Scientist: The surface this antibody Fv covers includes a charged stretch running into a helix, a strand with small polar and hydrophobic side chains, and neighbouring loops. It belongs to an Immunity protein 35 domain-containing protein from Actinomadura.

Target sequence: MDRCAGPLRHDLQAHPLDRPEAWRRADAWYTRTTGGRPVLLSVESFDHGFIARPAIPPPEAPDHVLIIDRDTAALTLWPAYATDTLATQYGRYRRGEL

Starting design: VH: EVQLQQSGAELVKPGASVKLSCTASGFTFTIYFMHWVKQRPEQGLEWIGRIIPVSGTTKYDPKFQGKATITADTSSNSAYLQLSSLTSEDTAVYYCSRDDSMLALEYWGQGTLVTVSA VL: DIQMTQSPSSLSASLGGKVTITCKASQDIHNELAWYQHKPGKGPRLLIHYASRLEPGIPSRFSGSGSGRDYSFSISNLEPEDIATYYCLQDITRSTFGGGTKLEIK

Colleague: Residues are numbered sequentially along each chain, and antibody positions are marked heavy or light. All structures and outcomes here are computed predictions, untested by experiment.

Scientist: What happens with heavy M102→F and light Y50→G together?

Colleague: The predicted effect is strongly negative. In the starting design, heavy M102 in CDR-H3 rests against the target's helical P20 and W23, and light Y50 in CDR-L2 against target D18. The new design has no reliable placement. Either the stiffer phenylalanine or the loss of the tyrosine ring could be responsible.

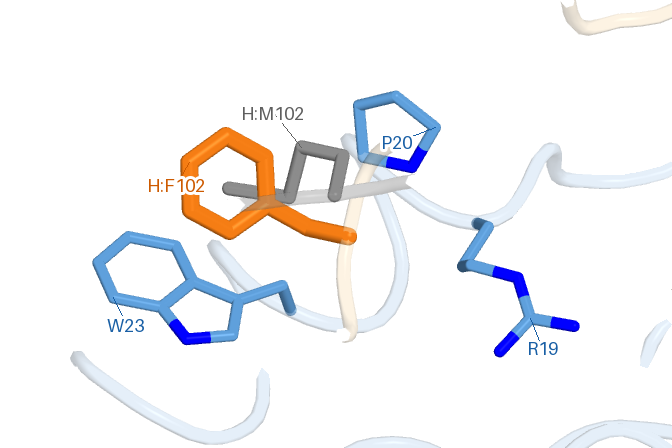
Heavy M102→F near target R19, P20 and W23, with the old side chain gray, the new one orange and target residues blue. Only one of the repeated predictions is pictured each time, with dashes for its possible hydrogen bonds; some don't hold up in repeat predictions, and the text doesn't count them.

Scientist: And light E32→Q, in CDR-L1?

Colleague: Predicted affinity decreases sharply. The glutamate forms a salt bridge with target R19 and a hydrogen bond to target S45. Glutamine has a similar shape but no charge, and the docking becomes uncertain, which suggests that pairing with the arginine anchors the interface.

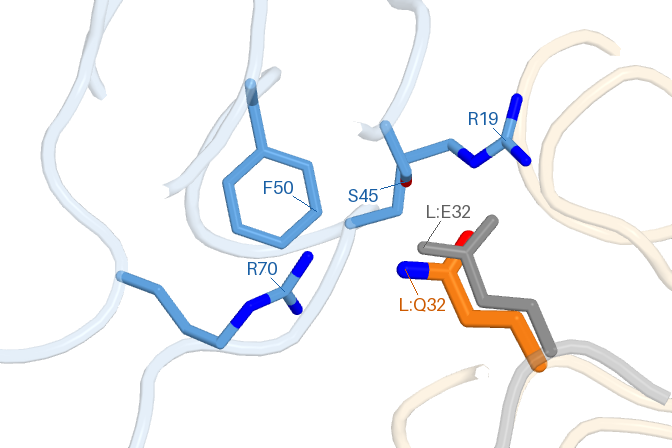
Light E32→Q, overlaid on the earlier pose, with target R19, S45, F50 and R70.

Scientist: How does heavy I31→R fare?

Colleague: It is predicted to be helpful, and this design becomes the current lead. Both isoleucine and arginine at this CDR-H1 position only graze target L40, so the local contact does not explain the gain. Elsewhere, heavy S101 gains a hydrogen bond to the backbone of target V43, so the benefit may be indirect.

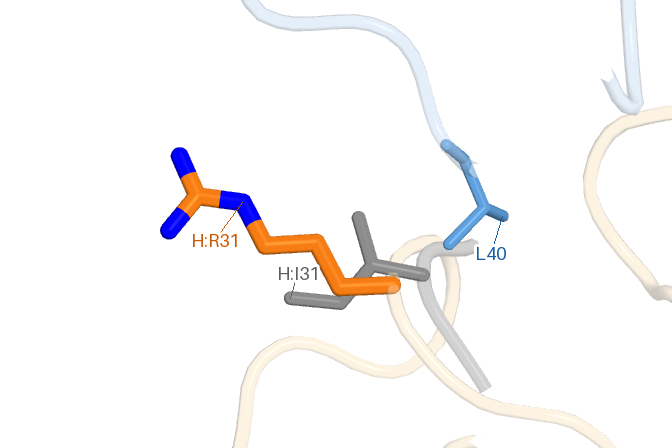
Heavy I31→R beside target L40.

Scientist: What about adding heavy F33→V with light Y50→F?

Colleague: That pair is predicted to be very harmful. Heavy F33 in CDR-H1 covers L40 and S42 of the target, while light Y50 in the current lead also hydrogen-bonds to the backbone of target R19. Valine has less reach and phenylalanine lacks the hydroxyl. No dependable complex emerges, and this design cannot separate the two effects.

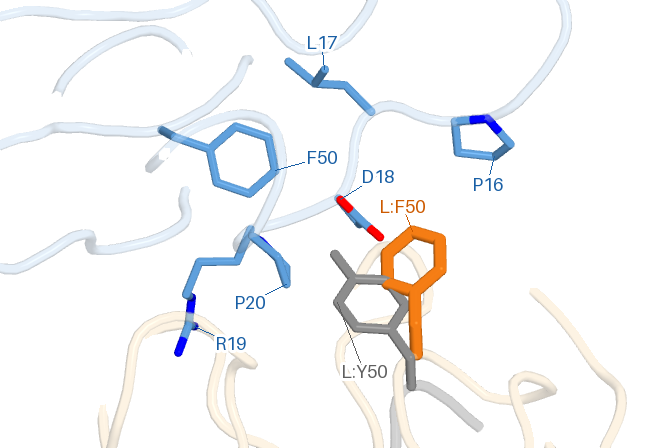
Light Y50→F with target P16, L17, D18, R19, P20 and F50.

Scientist: What does light H30→Y do?

Colleague: Predicted affinity decreases. This CDR-L1 histidine hydrogen-bonds to target D47 and lies against both it and target R70. Tyrosine keeps only the R70 contact, perhaps because its hydroxyl sits too far out to serve the aspartate. The bond from heavy S101 to target V43 also goes.

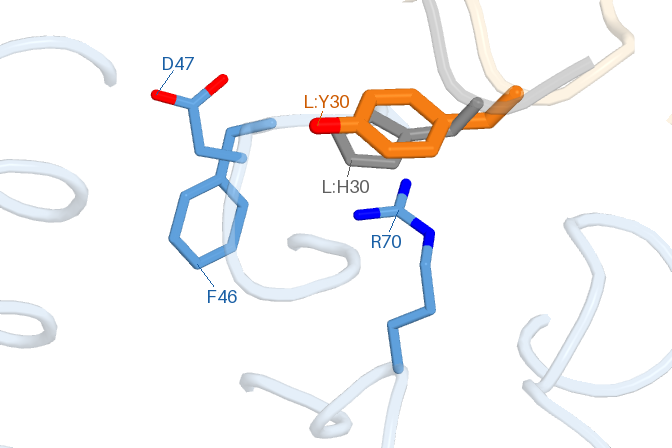
Light H30→Y with target F46, D47 and R70.

Scientist: And light Y50→V?

Colleague: The predicted effect is negative. Valine touches target P20 but gives up the tyrosine's contact with D18 and its bond to the R19 backbone. Heavy S101 also switches its backbone partner from target V43 to L41. A short, branched side chain probably cannot cover what the ring does.

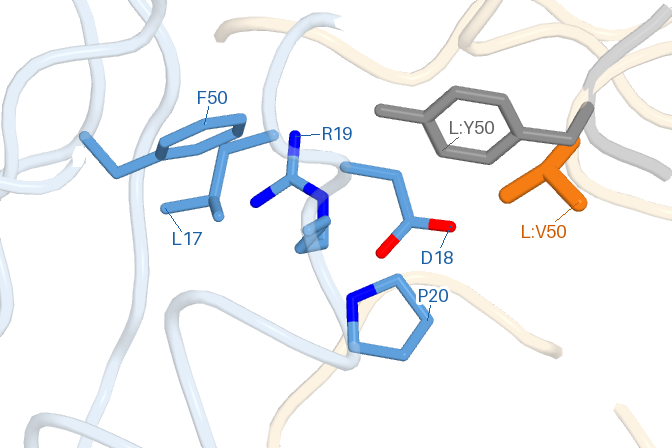
Light Y50→V with target L17, D18, R19, P20 and F50.

Scientist: Suppose heavy I52→L is combined with light E32→Q?

Colleague: The predicted effect is heavily negative. Heavy I52 in CDR-H2 only brushes target L40, S42 and A55, whereas light E32 supplies the salt bridge to target R19. The antibody finds no convincing position. Since the glutamine alone already does that, we learn little about the leucine.

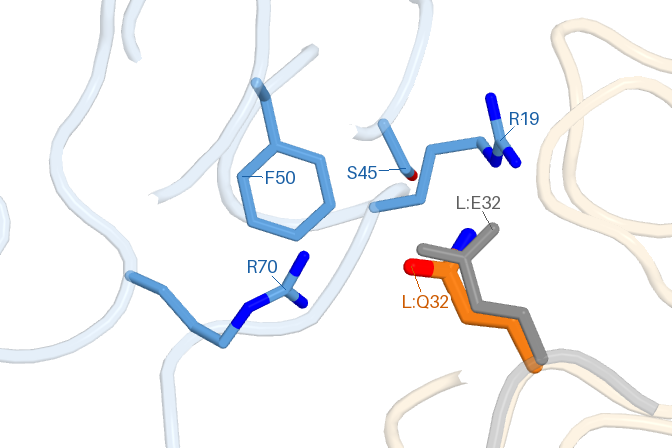
Light E32→Q, superimposed on the earlier pose, with target R19, S45, F50 and R70.

Scientist: What comes of heavy M102→H?

Colleague: Predicted affinity increases, so it joins heavy R31 in the current lead. Histidine keeps the methionine's contacts with target P20 and W23 and also reaches R19. Next door, heavy S101 adds hydrogen bonds to target R19 and the L41 backbone, and heavy L103 settles against target P20. A compact, polar ring seems to seat CDR-H3 better against the helix.

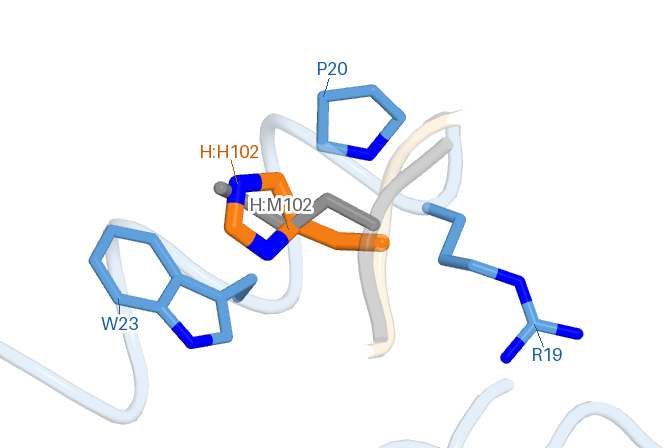
Heavy M102→H with target R19, P20 and W23.

Scientist: What about light Y50→F by itself?

Colleague: It is predicted to be harmless, with no real gain, so the current lead keeps tyrosine. The ring still meets target D18, although the bond to the R19 backbone goes, as does a salt bridge between heavy K59 and target E44. Given the valine result, the ring appears to matter more than the hydroxyl. That casts suspicion on heavy F33→V in the earlier pair, though the background differs.

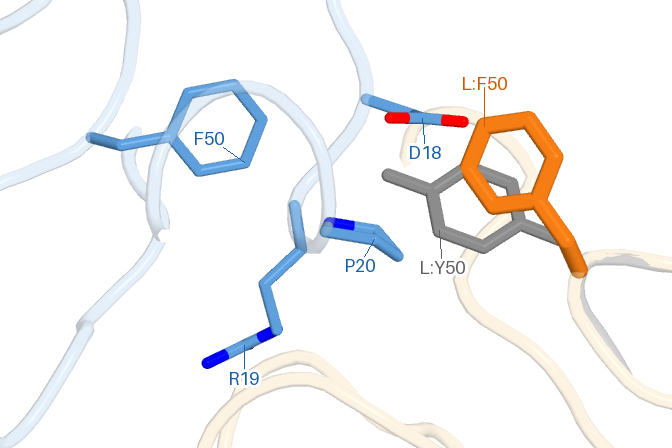
Light Y50→F with target D18, R19, P20 and F50.

Scientist: How do heavy F33→D and light R53→H do together?

Colleague: Predicted affinity decreases steeply, and the binding geometry is unresolved. Aspartate puts a charge where phenylalanine covers the target's hydrophobic L40. In CDR-L2, the shorter, mostly neutral histidine replaces an arginine that forms a salt bridge with target D18. Either could be costly.

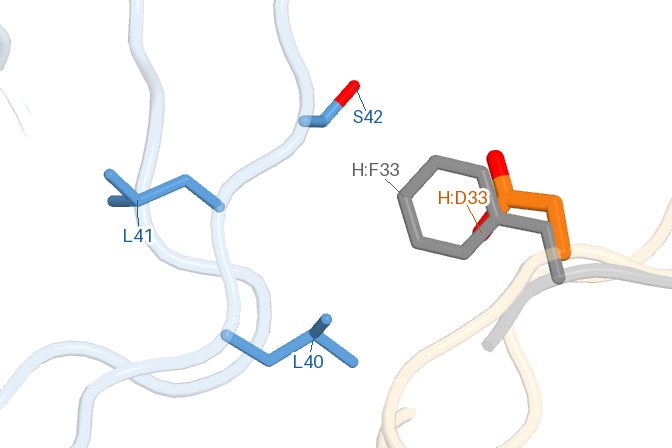
Heavy F33→D, overlaid on the earlier pose, with target L40, L41 and S42.

Scientist: And heavy I52→F with light D91→N?

Colleague: The combination is predicted to be very harmful, and the antibody shifts on the target. The phenylalanine presses against target L41 and S42, where isoleucine has only faint contacts nearby. Light position 91 in CDR-L3 loses its backbone hydrogen bond to target R19. New salt bridges join heavy R50 to target E44 and heavy D99 to target R19, but heavy F33 leaves target L40 and heavy V54 leaves target I56. Added bulk or lost charge might drive the shift, and the new contacts evidently do not compensate.

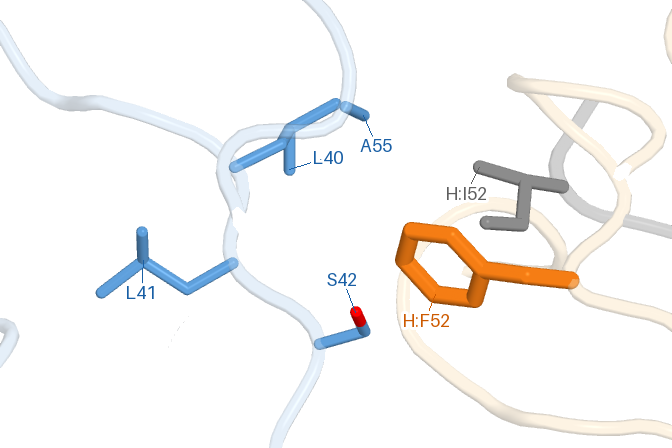
Heavy I52→F with target L40, L41, S42 and A55.

Scientist: What is the result of heavy T30→S with light I92→Y?

Colleague: The predicted effect is positive, and both substitutions enter the current lead. Heavy position 30 in CDR-H1 skims target L40 before and after. In CDR-L3, tyrosine retains the isoleucine's backbone bond to target R19 and contact with S45, then adds contact with F46 and hydrogen bonds to the backbone of F46 and D47. Heavy S101 loses its bond to target L41. A ring with a polar tip plausibly suits this target loop, but neither substitution appears alone, so the credit is uncertain.

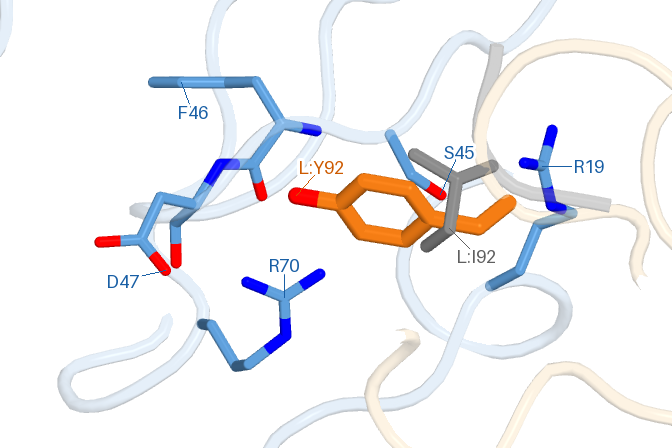
Light I92→Y with target R19, S45, F46, D47 and R70.

Scientist: What if heavy F33→D is paired with light D91→N?

Colleague: A large negative effect is predicted, with no trustworthy arrangement of the complex. The pair removes the ring over target L40 and S42 and neutralizes a residue whose backbone bonds to target R19. Each substitution also appears in another poor design, but always with a partner, so neither can be singled out.

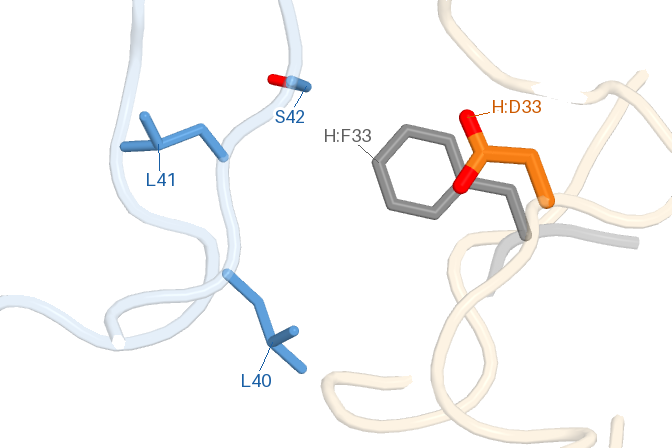
Heavy F33→D with target L40, L41 and S42.

Scientist: How about heavy V54→G, in CDR-H2?

Colleague: Predicted affinity decreases markedly. Valine makes a hydrophobic contact with target I56, which glycine hardly reaches. Heavy S101 regains its bond to target L41, but light Y50 loses its bond to target R19. The small nonpolar contact may hold this side of the interface, and glycine may also loosen the loop.

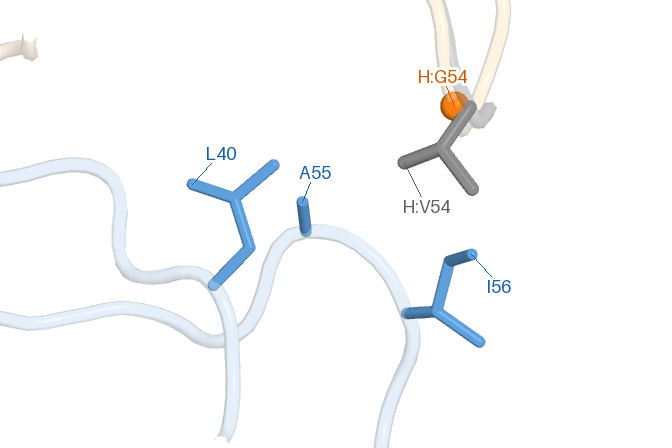
Heavy V54→G with target L40, A55 and I56.

Scientist: And its neighbour, heavy S55→Y?

Colleague: That substitution is predicted to be harmful. Serine and tyrosine both make only glancing contact with target A55 and I56. The larger ring gains nothing, but the contacts do not reveal why it costs something.

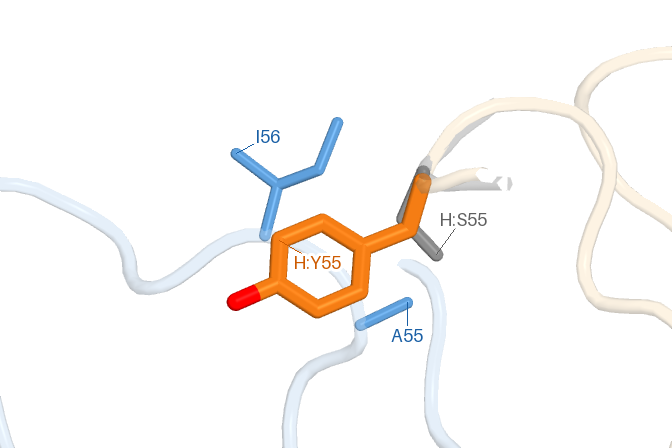
Heavy S55→Y with target A55 and I56.

Scientist: What does light R53→D do?

Colleague: Its predicted effect is negative. The salt bridge to target D18 disappears, and the aspartate finds no lasting partner, as might be expected when like charges face each other. Light Y92 also loses its backbone bond to target R19.

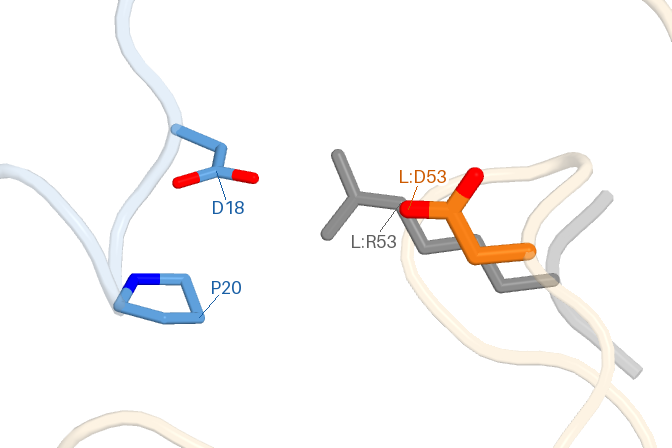
Light R53→D with target D18 and P20.

Scientist: And light E32→Q together with light T93→L?

Colleague: They are predicted to be severely harmful, leaving the placement in doubt. Light T93 in CDR-L3 has only marginal contact with target S45. Removing the charge that pairs with target R19 is probably enough to explain the result, so the leucine's own effect is unknown.

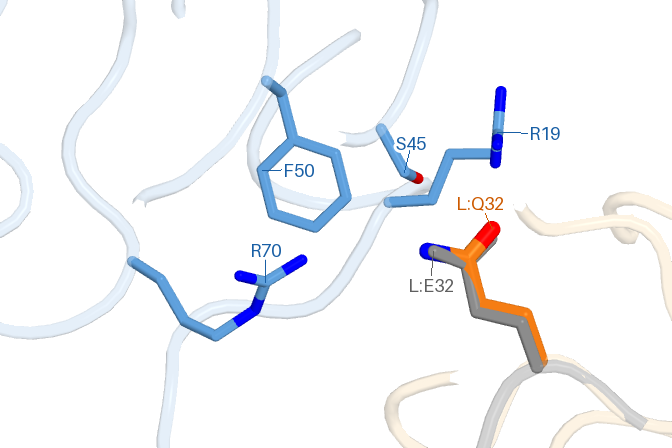
Light E32→Q, laid over the earlier pose, with target R19, S45, F50 and R70.

Scientist: Which design comes out best overall?

Colleague: The one carrying heavy T30→S, heavy I31→R, heavy M102→H and light I92→Y. Its predicted affinity is far above that of the starting design, and its interface is modelled with confidence.

Final design: VH: EVQLQQSGAELVKPGASVKLSCTASGFTFSRYFMHWVKQRPEQGLEWIGRIIPVSGTTKYDPKFQGKATITADTSSNSAYLQLSSLTSEDTAVYYCSRDDSHLALEYWGQGTLVTVSA VL: DIQMTQSPSSLSASLGGKVTITCKASQDIHNELAWYQHKPGKGPRLLIHYASRLEPGIPSRFSGSGSGRDYSFSISNLEPEDIATYYCLQDYTRSTFGGGTKLEIK

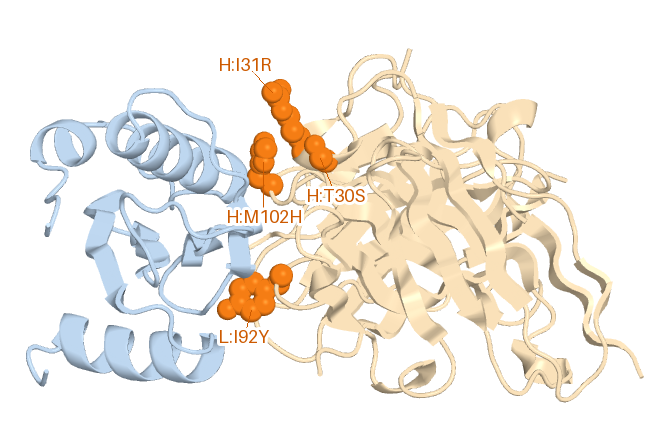
The whole final complex, with the target pale blue, the binder pale orange and side chains that differ from the start as orange spheres.

Scientist: So what does this target want from a binder?

Colleague: The predictions favor complementary charges at the start of the target helix: an acid at light 32 for R19 and an arginine at light 53 for D18. Target R19 also draws backbone hydrogen bonds from heavy S101, light D91 and light Y92. An aromatic ring at light 50 lies over target D18, and histidine at heavy 102 fits against target R19, P20 and W23.

Along the target's S45 to D47 stretch, they favor rings that can hydrogen-bond: histidine at light 30 and, judging from a paired substitution, tyrosine at light 92. Hydrophobic cover comes from heavy V54 on target I56 and probably heavy F33 on target L40. Arginine at heavy 31 is favored for less clear reasons.

They argue against neutralizing light E32, reversing the charge at light 53, shrinking light Y50 or heavy V54, and placing tyrosine at light 30 or heavy 55. Heavy F33, heavy I52 and light D91 are best left alone too, although that evidence comes only from paired substitutions.